# Fitting a helical minibinder to a cyclase/dehydrase

The binder covers a broad surface of this cyclase/dehydrase, made of a largely nonpolar sheet, the helices beside it and the chain's C-terminal tail. Its 63 residues form two helices joined by a short loop.

Target sequence: MDEVELSTVVYLPPAEVYEFLIDFPRYANYSKYLTEVRQHGDGSPGTEYDLQLEWWKLSYTARSEVTEVNPPQRIDWRLVKDIHARGHWRVEEVPEEAPDGEGTASRVYLHVGFDPDSASSSALDLPTFVSLGWVIEKVKPKIEEEAERIVERIVADLEGEPREVDLEVHRTPDSV

Starting binder: DDDDDDDDDRRRRVVALILRLSYIIVYRAIRRGNKKAVIVALVLYQPLQALAALVEYDRRRRQ

Predicted structure:
């Protein structure tokens, strides 16, 4: 089992955060790799989503299910094929962390737990004409260039502006 | 008001760190060359992008 957990503070009421996060179709607006989210259900527990992921030559459809909700504090979900993974959003009201004049603050937790070895229960849905090795060879130089540039930019920002950031990284994955 | 500028800078830094984490996860999966690692990375990328978007939405609301 591997996991990711992090949290941050936003100056929004918990209900507004919850409504932002439960709207999984909206996620396609935030990621250039997520081209479509197809919803099967009304958003209540049991609702499933097809997540159409496209990155260069790779195409993959993930499927998730909302397993439980406790508005405005919690959304539980899981992947229903290929990989055993579960996760949740948790929203905690933290008015003591609000700046003067706002009066409202929420801490948002993202947690994902997954078993990278669970593939025996699922089949990968990748095109047979596109090898992963070929895709990696073609994109690796571009990814390495962008990673180096991003790291240089972040280091320059941190060295020039020693400012407090409110992002807590509680767990990072070992398997990826 | 210097407090508003500092808060905006702090939120931009949070967004940048979330996006960096997302990119590193994808980068590591590509380096491993394992189909499952790539799928896990792409799936983890999505909620991280949503979290970054939430922080950006909160930031834009204050402008």
């Amino acid at each position: 089992m591997d996991e990711v957990e992090l949290s941050t503070v936003v100056y929004l009421p918990p209900a507004e955060v919850y409504e932002f996060l439960i709207d999984f179709p909206r996620y396609a607006n935030y990621s250039k790799y997520l081209t479509e989210v197809r919803q099967h259900g009304d958003g209540s527990p049991g609702t499933e989503y097809d997540l159409q992921l496209e990155w260069w030559k790779l195409s993959y459809t993930a499927r998730s299910e909302v397993t439980e909700v406790n508005p405005p504090q919690r959304i539980d979900w899981r992947l229903v094929k290929d990989i055993h993974a579960r996760g949740h959003w948790r929203v905690e009201e933290v008015p003591e962390e609000a700046p003067d004049g706002e009066g409202t603050a929420s801490r948002v937790y993202l947690h994902v737990g997954f078993d990278p070895d669970s593939a025996s229960s699922s089949a990968l849905d990748l095109p047979t004409f596109v090898s992963l090795g070929w895709v990696i060879e073609k994109v690796k130089p571009k990814i390495e260039e962008e990673a180096e540039r991003i790291v240089e930019r972040i280091v320059a920002d941190l060295e020039g502006e020693p400012r407090e950031v409110d992002l807590e990284v509680h767990r990072t994955p070992d398997s990826v | 008001d210097d407090d508003d500028d500092d808060d905006d800078d702090r939120r931009r830094r949070v967004v940048a760190l979330i996006l960096r984490l997302s990119y590193i996860i994808v980068y590591r999966a590509i380096r491993r060359g394992n189909k499952k690692a790539v799928i896990v990375a792409l799936v983890l990328y999505q909620p991280l992008q949503a979290l970054a978007a939430l922080v950006e939405y909160d930031r834009r609301r204050r402008q």

All structures are models, and computation, not measurement, decides whether a swap strengthens, weakens or maintains binding. Swaps always refer to binder residues. Each variant is compared with the working design, initially the starting binder.

## Leu44 to Lys, Leu54 to Glu

In the second helix, Leu44 rests on target Val4, Val112 and Phe114, and Leu54 on target Val10, Phe20 and Val108. Predicted affinity decreases sharply, and no reliable complex emerges. Both swaps put charge into nonpolar surroundings, where little is likely to replace the lost water.

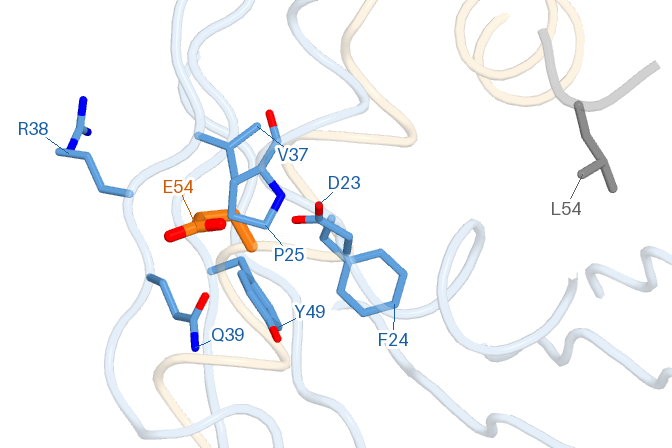
Leu54 to Glu, overlaid on the earlier pose near target Phe24 and Tyr49, with the old side chain gray, the new one orange and target residues blue. These views use one predicted model apiece and draw its polar contacts as dashes; the text follows the consensus of the predictions, so the two can differ.

## Ile30 to Asn, Lys36 to Glu, Arg61 to Gln

Ile30, in the first helix, meets target Trp55, Ile136 and Ile143. Lys36 touches target Ala119, and Arg61 hydrogen-bonds to the target's Tyr11 backbone. The combination is predicted to be strongly deleterious, leaving the binding mode uncertain. Polar asparagine in a hydrophobic cluster is one plausible cause.

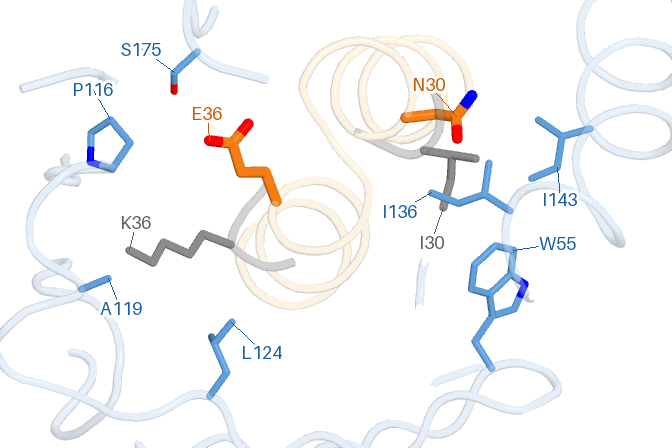
Ile30 to Asn and Lys36 to Glu, overlaid on the earlier pose near target Trp55, Ala119 and Ile136.

## Asp6 to Asn, Asp9 to Asn, Leu48 to Met

Neither aspartate has a lasting partner, while Leu48 lies against target Leu6 and Leu110. Predicted affinity is essentially unchanged. The asparagines remain free and Met48 keeps the Leu6 contact, suggesting that another flexible, nonpolar side chain serves here.

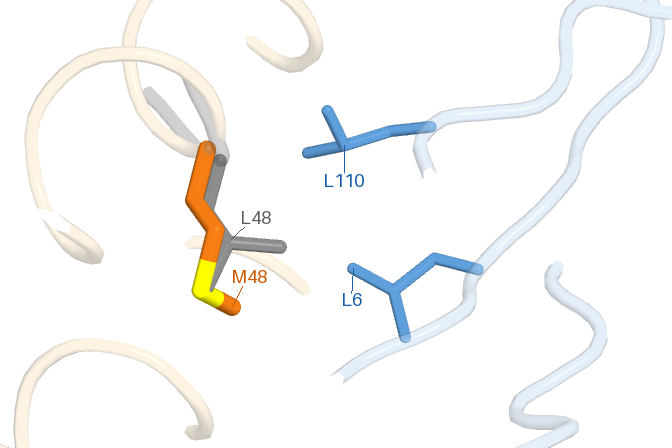
Leu48 to Met beside target Leu6 and Leu110.

## Ile30 to Leu, Leu44 to Ile

These swaps reshape the side chains facing the target's Trp55 and Phe114 clusters. Predicted affinity increases, and this becomes the working design. Leu30 retains target Trp55 and Ile136, Ile44 retains Val112 and Phe114, and binder Pro47 reaches target Trp77. Different branching may improve the fit, though neither swap can be credited alone.

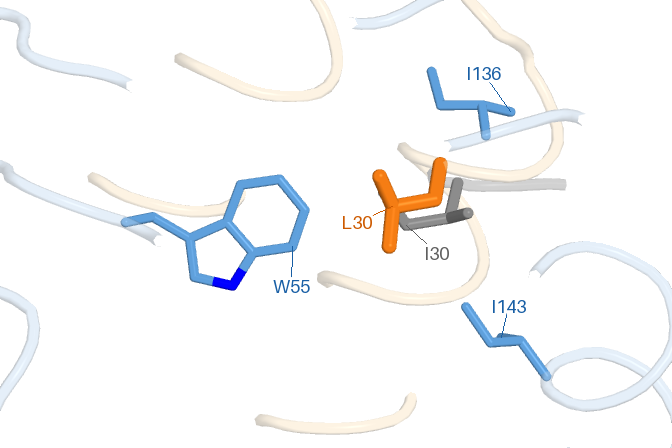
Ile30 to Leu among target Trp55, Ile136 and Ile143.

## Ala37 to Ser, Asp58 to Glu

Ala37 grazes target Pro116. Asp58 lies along target Val10 to Leu12 and hydrogen-bonds to the Tyr11 backbone. The pair is predicted to be deleterious. Glu58 preserves those contacts and Ser37 brushes the target's tail, but binder Arg11 loses its hydrogen bond to target Val9. The longer acid may shift the binder slightly.

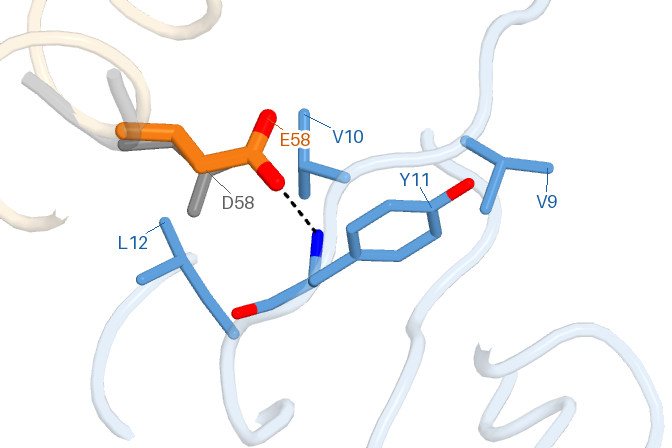
Asp58 to Glu beside target Val10, Tyr11 and Leu12.

## Asp9 to Arg, Lys35 to Pro

Asp9 is unpaired, and Lys35, at the start of the second helix, skims target Leu124 and Leu126. The swaps are predicted to be neutral. Arg9 finds no partner, while Pro35 meets target Leu132 and Ile136. Proline is probably tolerated because a helix's first turn needs no backbone NH donor.

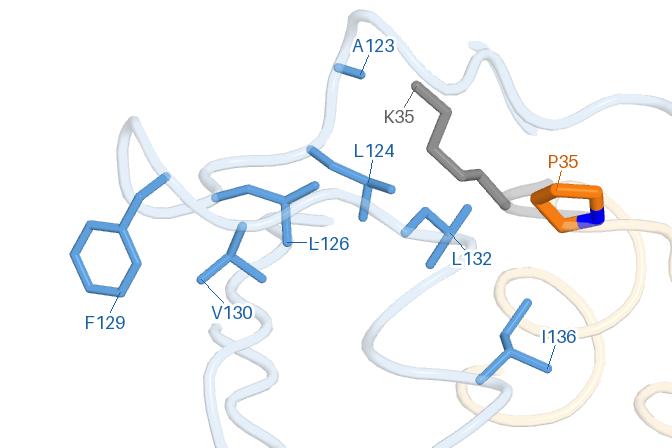
Lys35 to Pro near target Leu124, Leu132 and Ile136.

## Leu42 to Arg, Leu54 to Gly

Leu42 lightly touches target Leu53 and Trp55, while Leu54 fills the patch around target Phe20. Predicted affinity decreases steeply, without a dependable pose. Glycine would empty that patch and loosen the helix, and arginine would bring charge to a nonpolar edge.

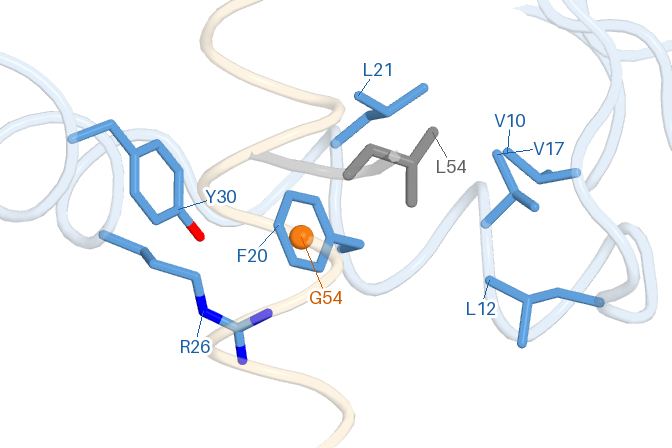
Leu54 to Gly, overlaid on the earlier pose near target Val10, Leu12 and Phe20.

## Asp9 to Arg, Leu17 to Gln

Asp9 is free, whereas Leu17 contacts target Ile154, Asp157, Val165 and Leu167. Predicted affinity holds level. Gln17 keeps only Leu167, and Arg9 grazes target Asp157 and Glu159. Binder Arg13 trades a salt bridge with target Glu161 for one with Asp166, so this region may adapt by rearranging.

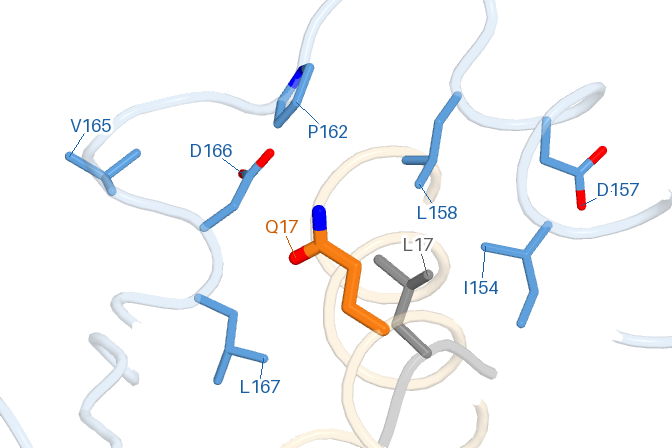
Leu17 to Gln near target Ile154, Val165 and Leu167.

## Asp9 to Arg, Val14 to Thr, Ala50 to Gln

Alongside the unpaired Asp9, Val14 touches target Asp166 and Leu167, and Ala50 faces target Tyr27 and Trp89. This set is predicted to be beneficial, and all three swaps enter the working design.

Arg9 forms a salt bridge with target Glu164, Thr14 hydrogen-bonds to the target's Asp166 backbone, and Gln50 lies against target Phe24 and Trp89. Arg9 appeared in two neutral variants, so the gain probably involves Thr14's hydroxyl, Gln50's longer reach or both.

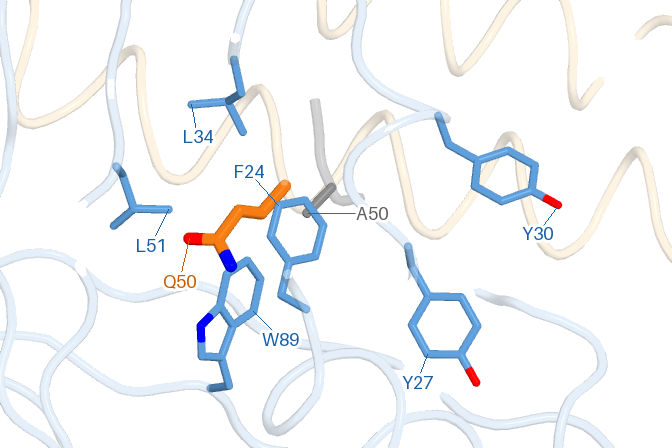
Ala50 to Gln among target Phe24, Tyr27 and Trp89.

## Arg20 to Glu, Asn34 to Trp

Arg20 lies across target Ile150 and Ile154, close to the like-charged Arg153. Asn34, in the loop, brushes target Leu132. The predicted effect is neutral. Glu20 pairs with Arg153 but approaches target Asp157, apparently exchanging one repulsion for another. Trp34 reaches target Phe129, Gly133 and Ile136, while binder Val26 and Leu30 lose target Trp55.

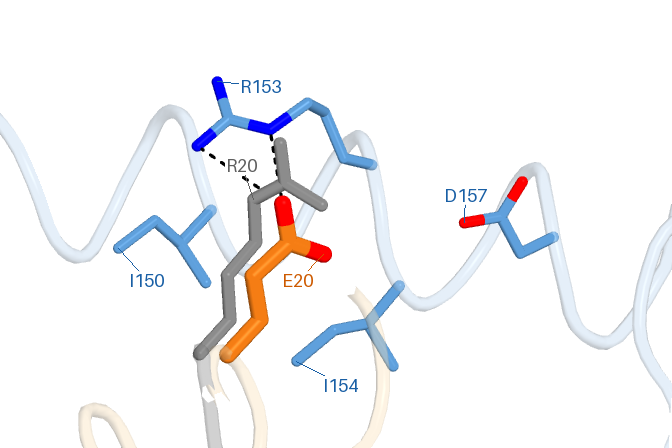
Arg20 to Glu beside target Arg153 and Asp157.

## Leu48 to Gln, Ala53 to Leu, Tyr57 to Val

Leu48 now only grazes target Leu6 and Leu110. Ala53 and Tyr57 sit against aromatics including target Phe20 and Tyr30, and Tyr57 hydrogen-bonds to target Glu16. A large decrease in affinity is predicted, with no convincing complex. Leucine may crowd the rings, valine cannot supply tyrosine's reach or hydroxyl, and glutamine adds polarity against the sheet.

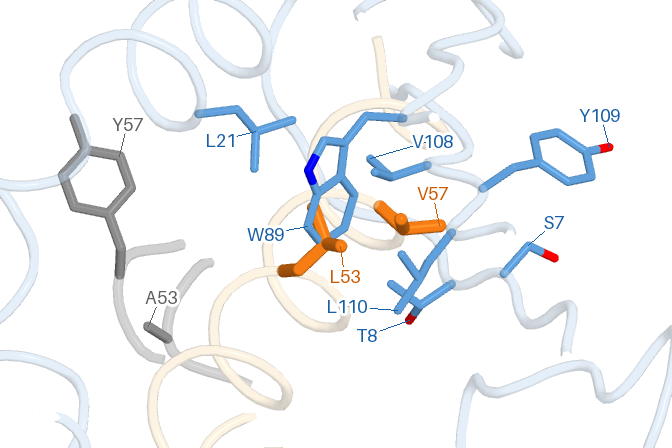
Tyr57 to Val and Ala53 to Leu, overlaid on the earlier pose with target Thr8, Trp89 and Val108.

## Arg20 to Val, Gln50 to Ala

Arg20 spans target Ile150, Arg153 and Ile154, and Gln50 contacts target Phe24 and Trp89. Predicted affinity decreases. Val20 reaches only Ile150, and Ala50 returns to target Tyr27 and Trp89. The result fits a preference for longer side chains at one or both sites.

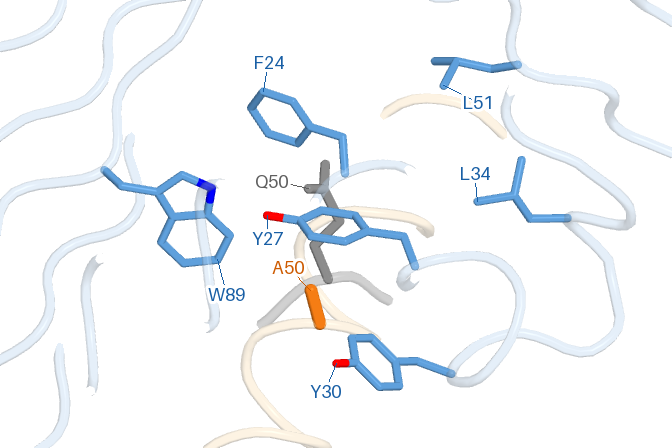
Gln50 to Ala near target Phe24, Tyr27 and Trp89.

## Leu42 to Asn, Arg60 to Pro

Leu42 leans on target Tyr60, and binder Arg60 on target Tyr30. Together the swaps are predicted to be highly deleterious. Asn42 still touches Tyr60 and adds target Leu53, but Pro60 has no steady partner. Proline may break the end of the helix, and asparagine probably suits its nonpolar neighbours poorly.

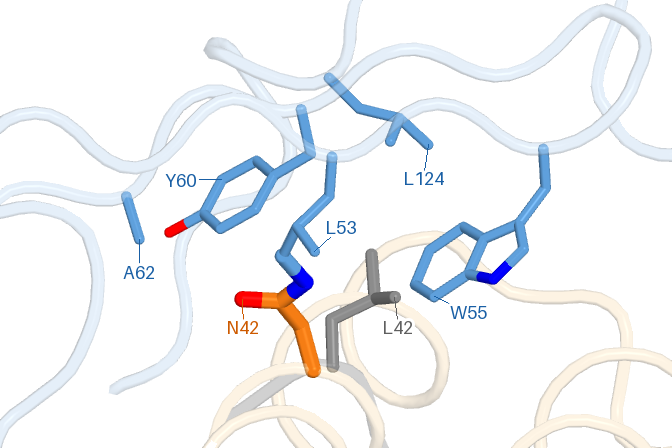
Leu42 to Asn near target Leu53 and Tyr60.

## Leu42 to Phe, Leu48 to Lys

These leucines face target Tyr60 and the target's Leu6 and Leu110, respectively. Predicted affinity decreases greatly, and the binder has no trustworthy placement. Lysine would hold charge against the sheet, where nonpolar methionine was tolerated. Phenylalanine's bulk may also contribute.

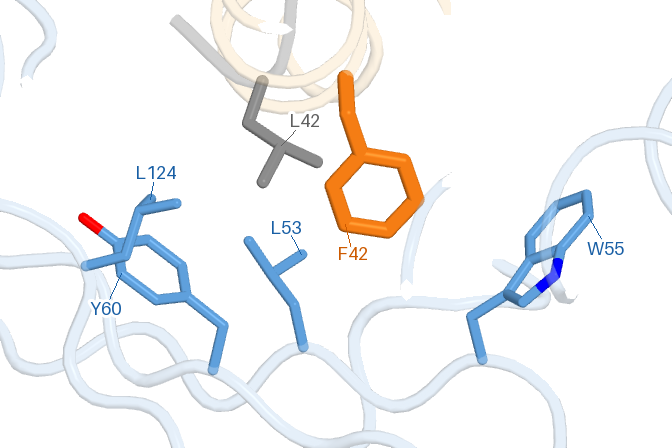
Leu42 to Phe near target Leu53, Trp55 and Tyr60.

## Arg11 to Leu, Tyr23 to Leu

Arg11 touches target Tyr11 and hydrogen-bonds to the target's Val9 backbone. Tyr23 contacts target Trp55 and Ile150. Predicted affinity increases, and both swaps join the working design. Leu11 keeps Tyr11, Leu23 keeps Trp55, and binder Asp7 gains target Tyr11 and Pro99. The compact leucines may let the helix settle better, although the contacts do not clearly explain the gain.

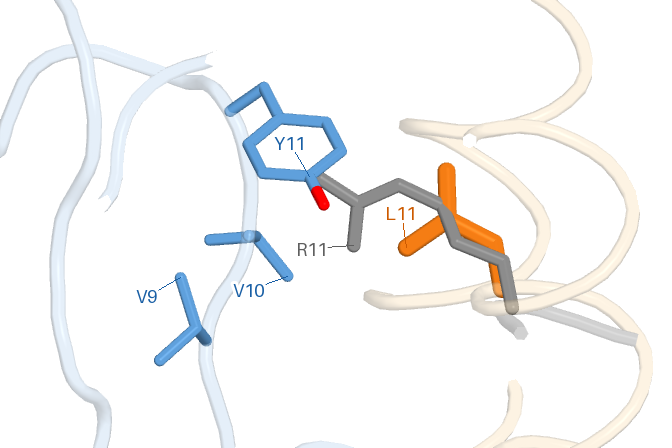
Arg11 to Leu beside target Val9, Val10 and Tyr11.

## Arg20 to Glu, Arg31 to Pro, Asp58 to Gln

Arg20 now forms a salt bridge with target Asp157, Arg31 touches target Ile143, and Asp58 bonds to the target's Tyr11 backbone. The variant is predicted to be severely deleterious and yields no credible pose. Glu20 was tolerated in an earlier setting, so suspicion falls more on proline disrupting the first helix, or on the loss of Asp58.

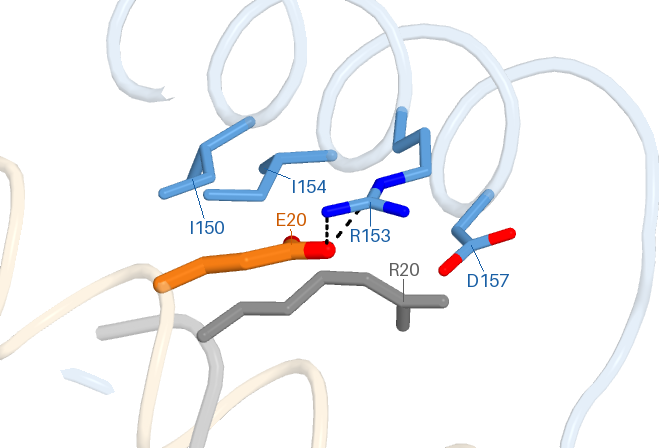
Arg20 to Glu with target Ile150, Arg153, Ile154 and Asp157.

## Arg20 to Tyr, Lys36 to Arg

Arg20 pairs with target Asp157, and Lys36 rests on target Ala119. Here predicted affinity decreases. Tyr20 turns toward target Ala147, Ile150 and Val151, while Arg36 hydrogen-bonds to the Ala119 backbone. Position 20 may prefer a long, charged side chain, though binder Arg12 takes over the salt bridge, leaving the cause uncertain.

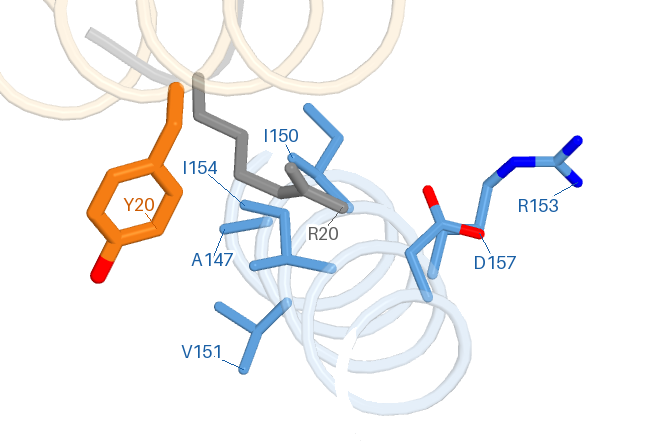
Arg20 to Tyr near target Ala147, Ile150 and Val151.

## Ile25 to Arg, Arg60 to His, Arg62 to Pro

Ile25 contacts the target's terminal Val176, while Arg60 and Arg62 lean on target Tyr30 and Tyr11. The predicted loss of affinity is large. Arg25 hydrogen-bonds to the Val176 backbone, but His60 and Pro62 make no lasting contacts. Releasing the binder's end from both tyrosines may outweigh the new bond.

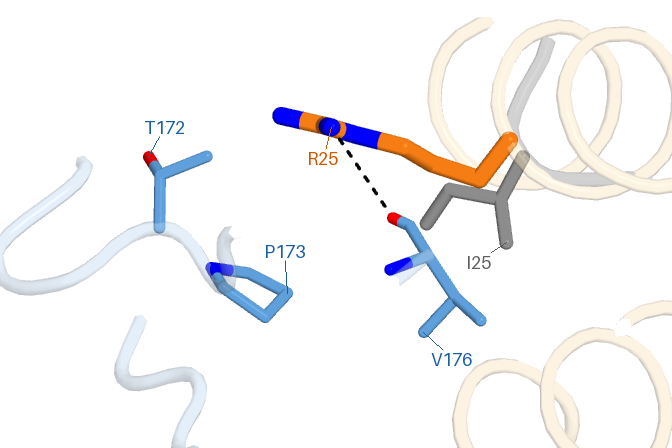
Ile25 to Arg near target Pro173 and Val176.

## Arg10 to Tyr, Val38 to His, Leu51 to Lys

Arg10 binds the target's Arg163 backbone and Asp166 side chain. Val38 meets target Leu124 and Leu132, and Leu51 meets target Thr8, Trp89 and Val108. These swaps are predicted to be strongly deleterious, with no well-defined complex. Burying lysine is a likely cause, perhaps compounded by the polar histidine and the lost salt bridge.

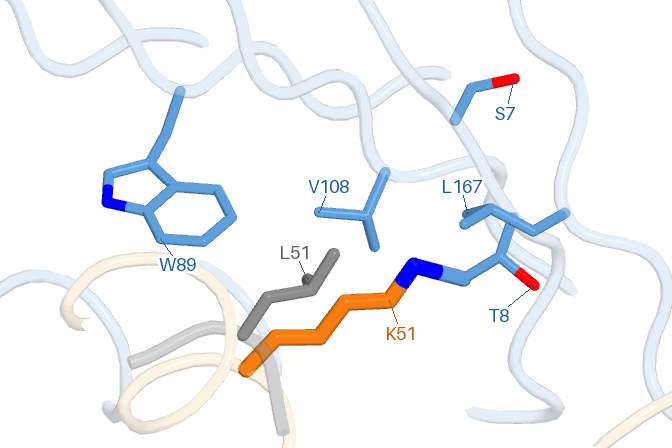
Leu51 to Lys, overlaid on the earlier pose near target Thr8, Trp89 and Val108.

## What this target wants from a binder

The best design carries Asp9 to Arg, Arg11 to Leu, Val14 to Thr, Tyr23 to Leu, Ile30 to Leu, Leu44 to Ile and Ala50 to Gln. Its interface is confidently modelled, and its predicted affinity is far above the starting binder's.

Final binder: DDDDDDDDRRLRRTVALILRLSLIIVYRALRRGNKKAVIVALVIYQPLQQLAALVEYDRRRRQ

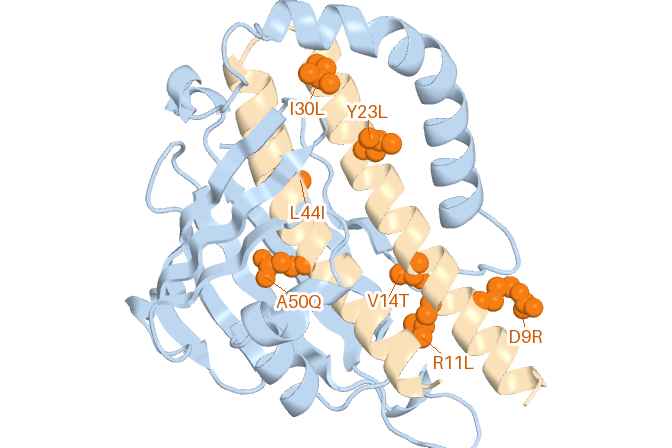
The final complex, with the target pale blue, the binder pale orange and changed side chains as orange spheres.

The predictions favor a nonpolar face on the second helix, with binder Ile44, Leu48, Leu51 and Leu54 against the target's sheet and Leu42 beside target Tyr60. Among the target's aromatics, they favor a long Gln50, a small Ala53 and the ring of Tyr57. On the first helix, leucines suit positions 23 and 30 by target Trp55, and position 11 by target Tyr11.

Polar groups are favored at the margins: binder Arg10 and Thr14 near the target's acidic tail, a long charged residue at 20, Asp58 at the target's Tyr11 backbone, and Arg60 against target Tyr30. Because the swaps came in groups, each individual preference is an inference. The clearest things to avoid are charge or polarity in the hydrophobic patches, removal of the side chains that fill them, and proline beyond a helix's first turn.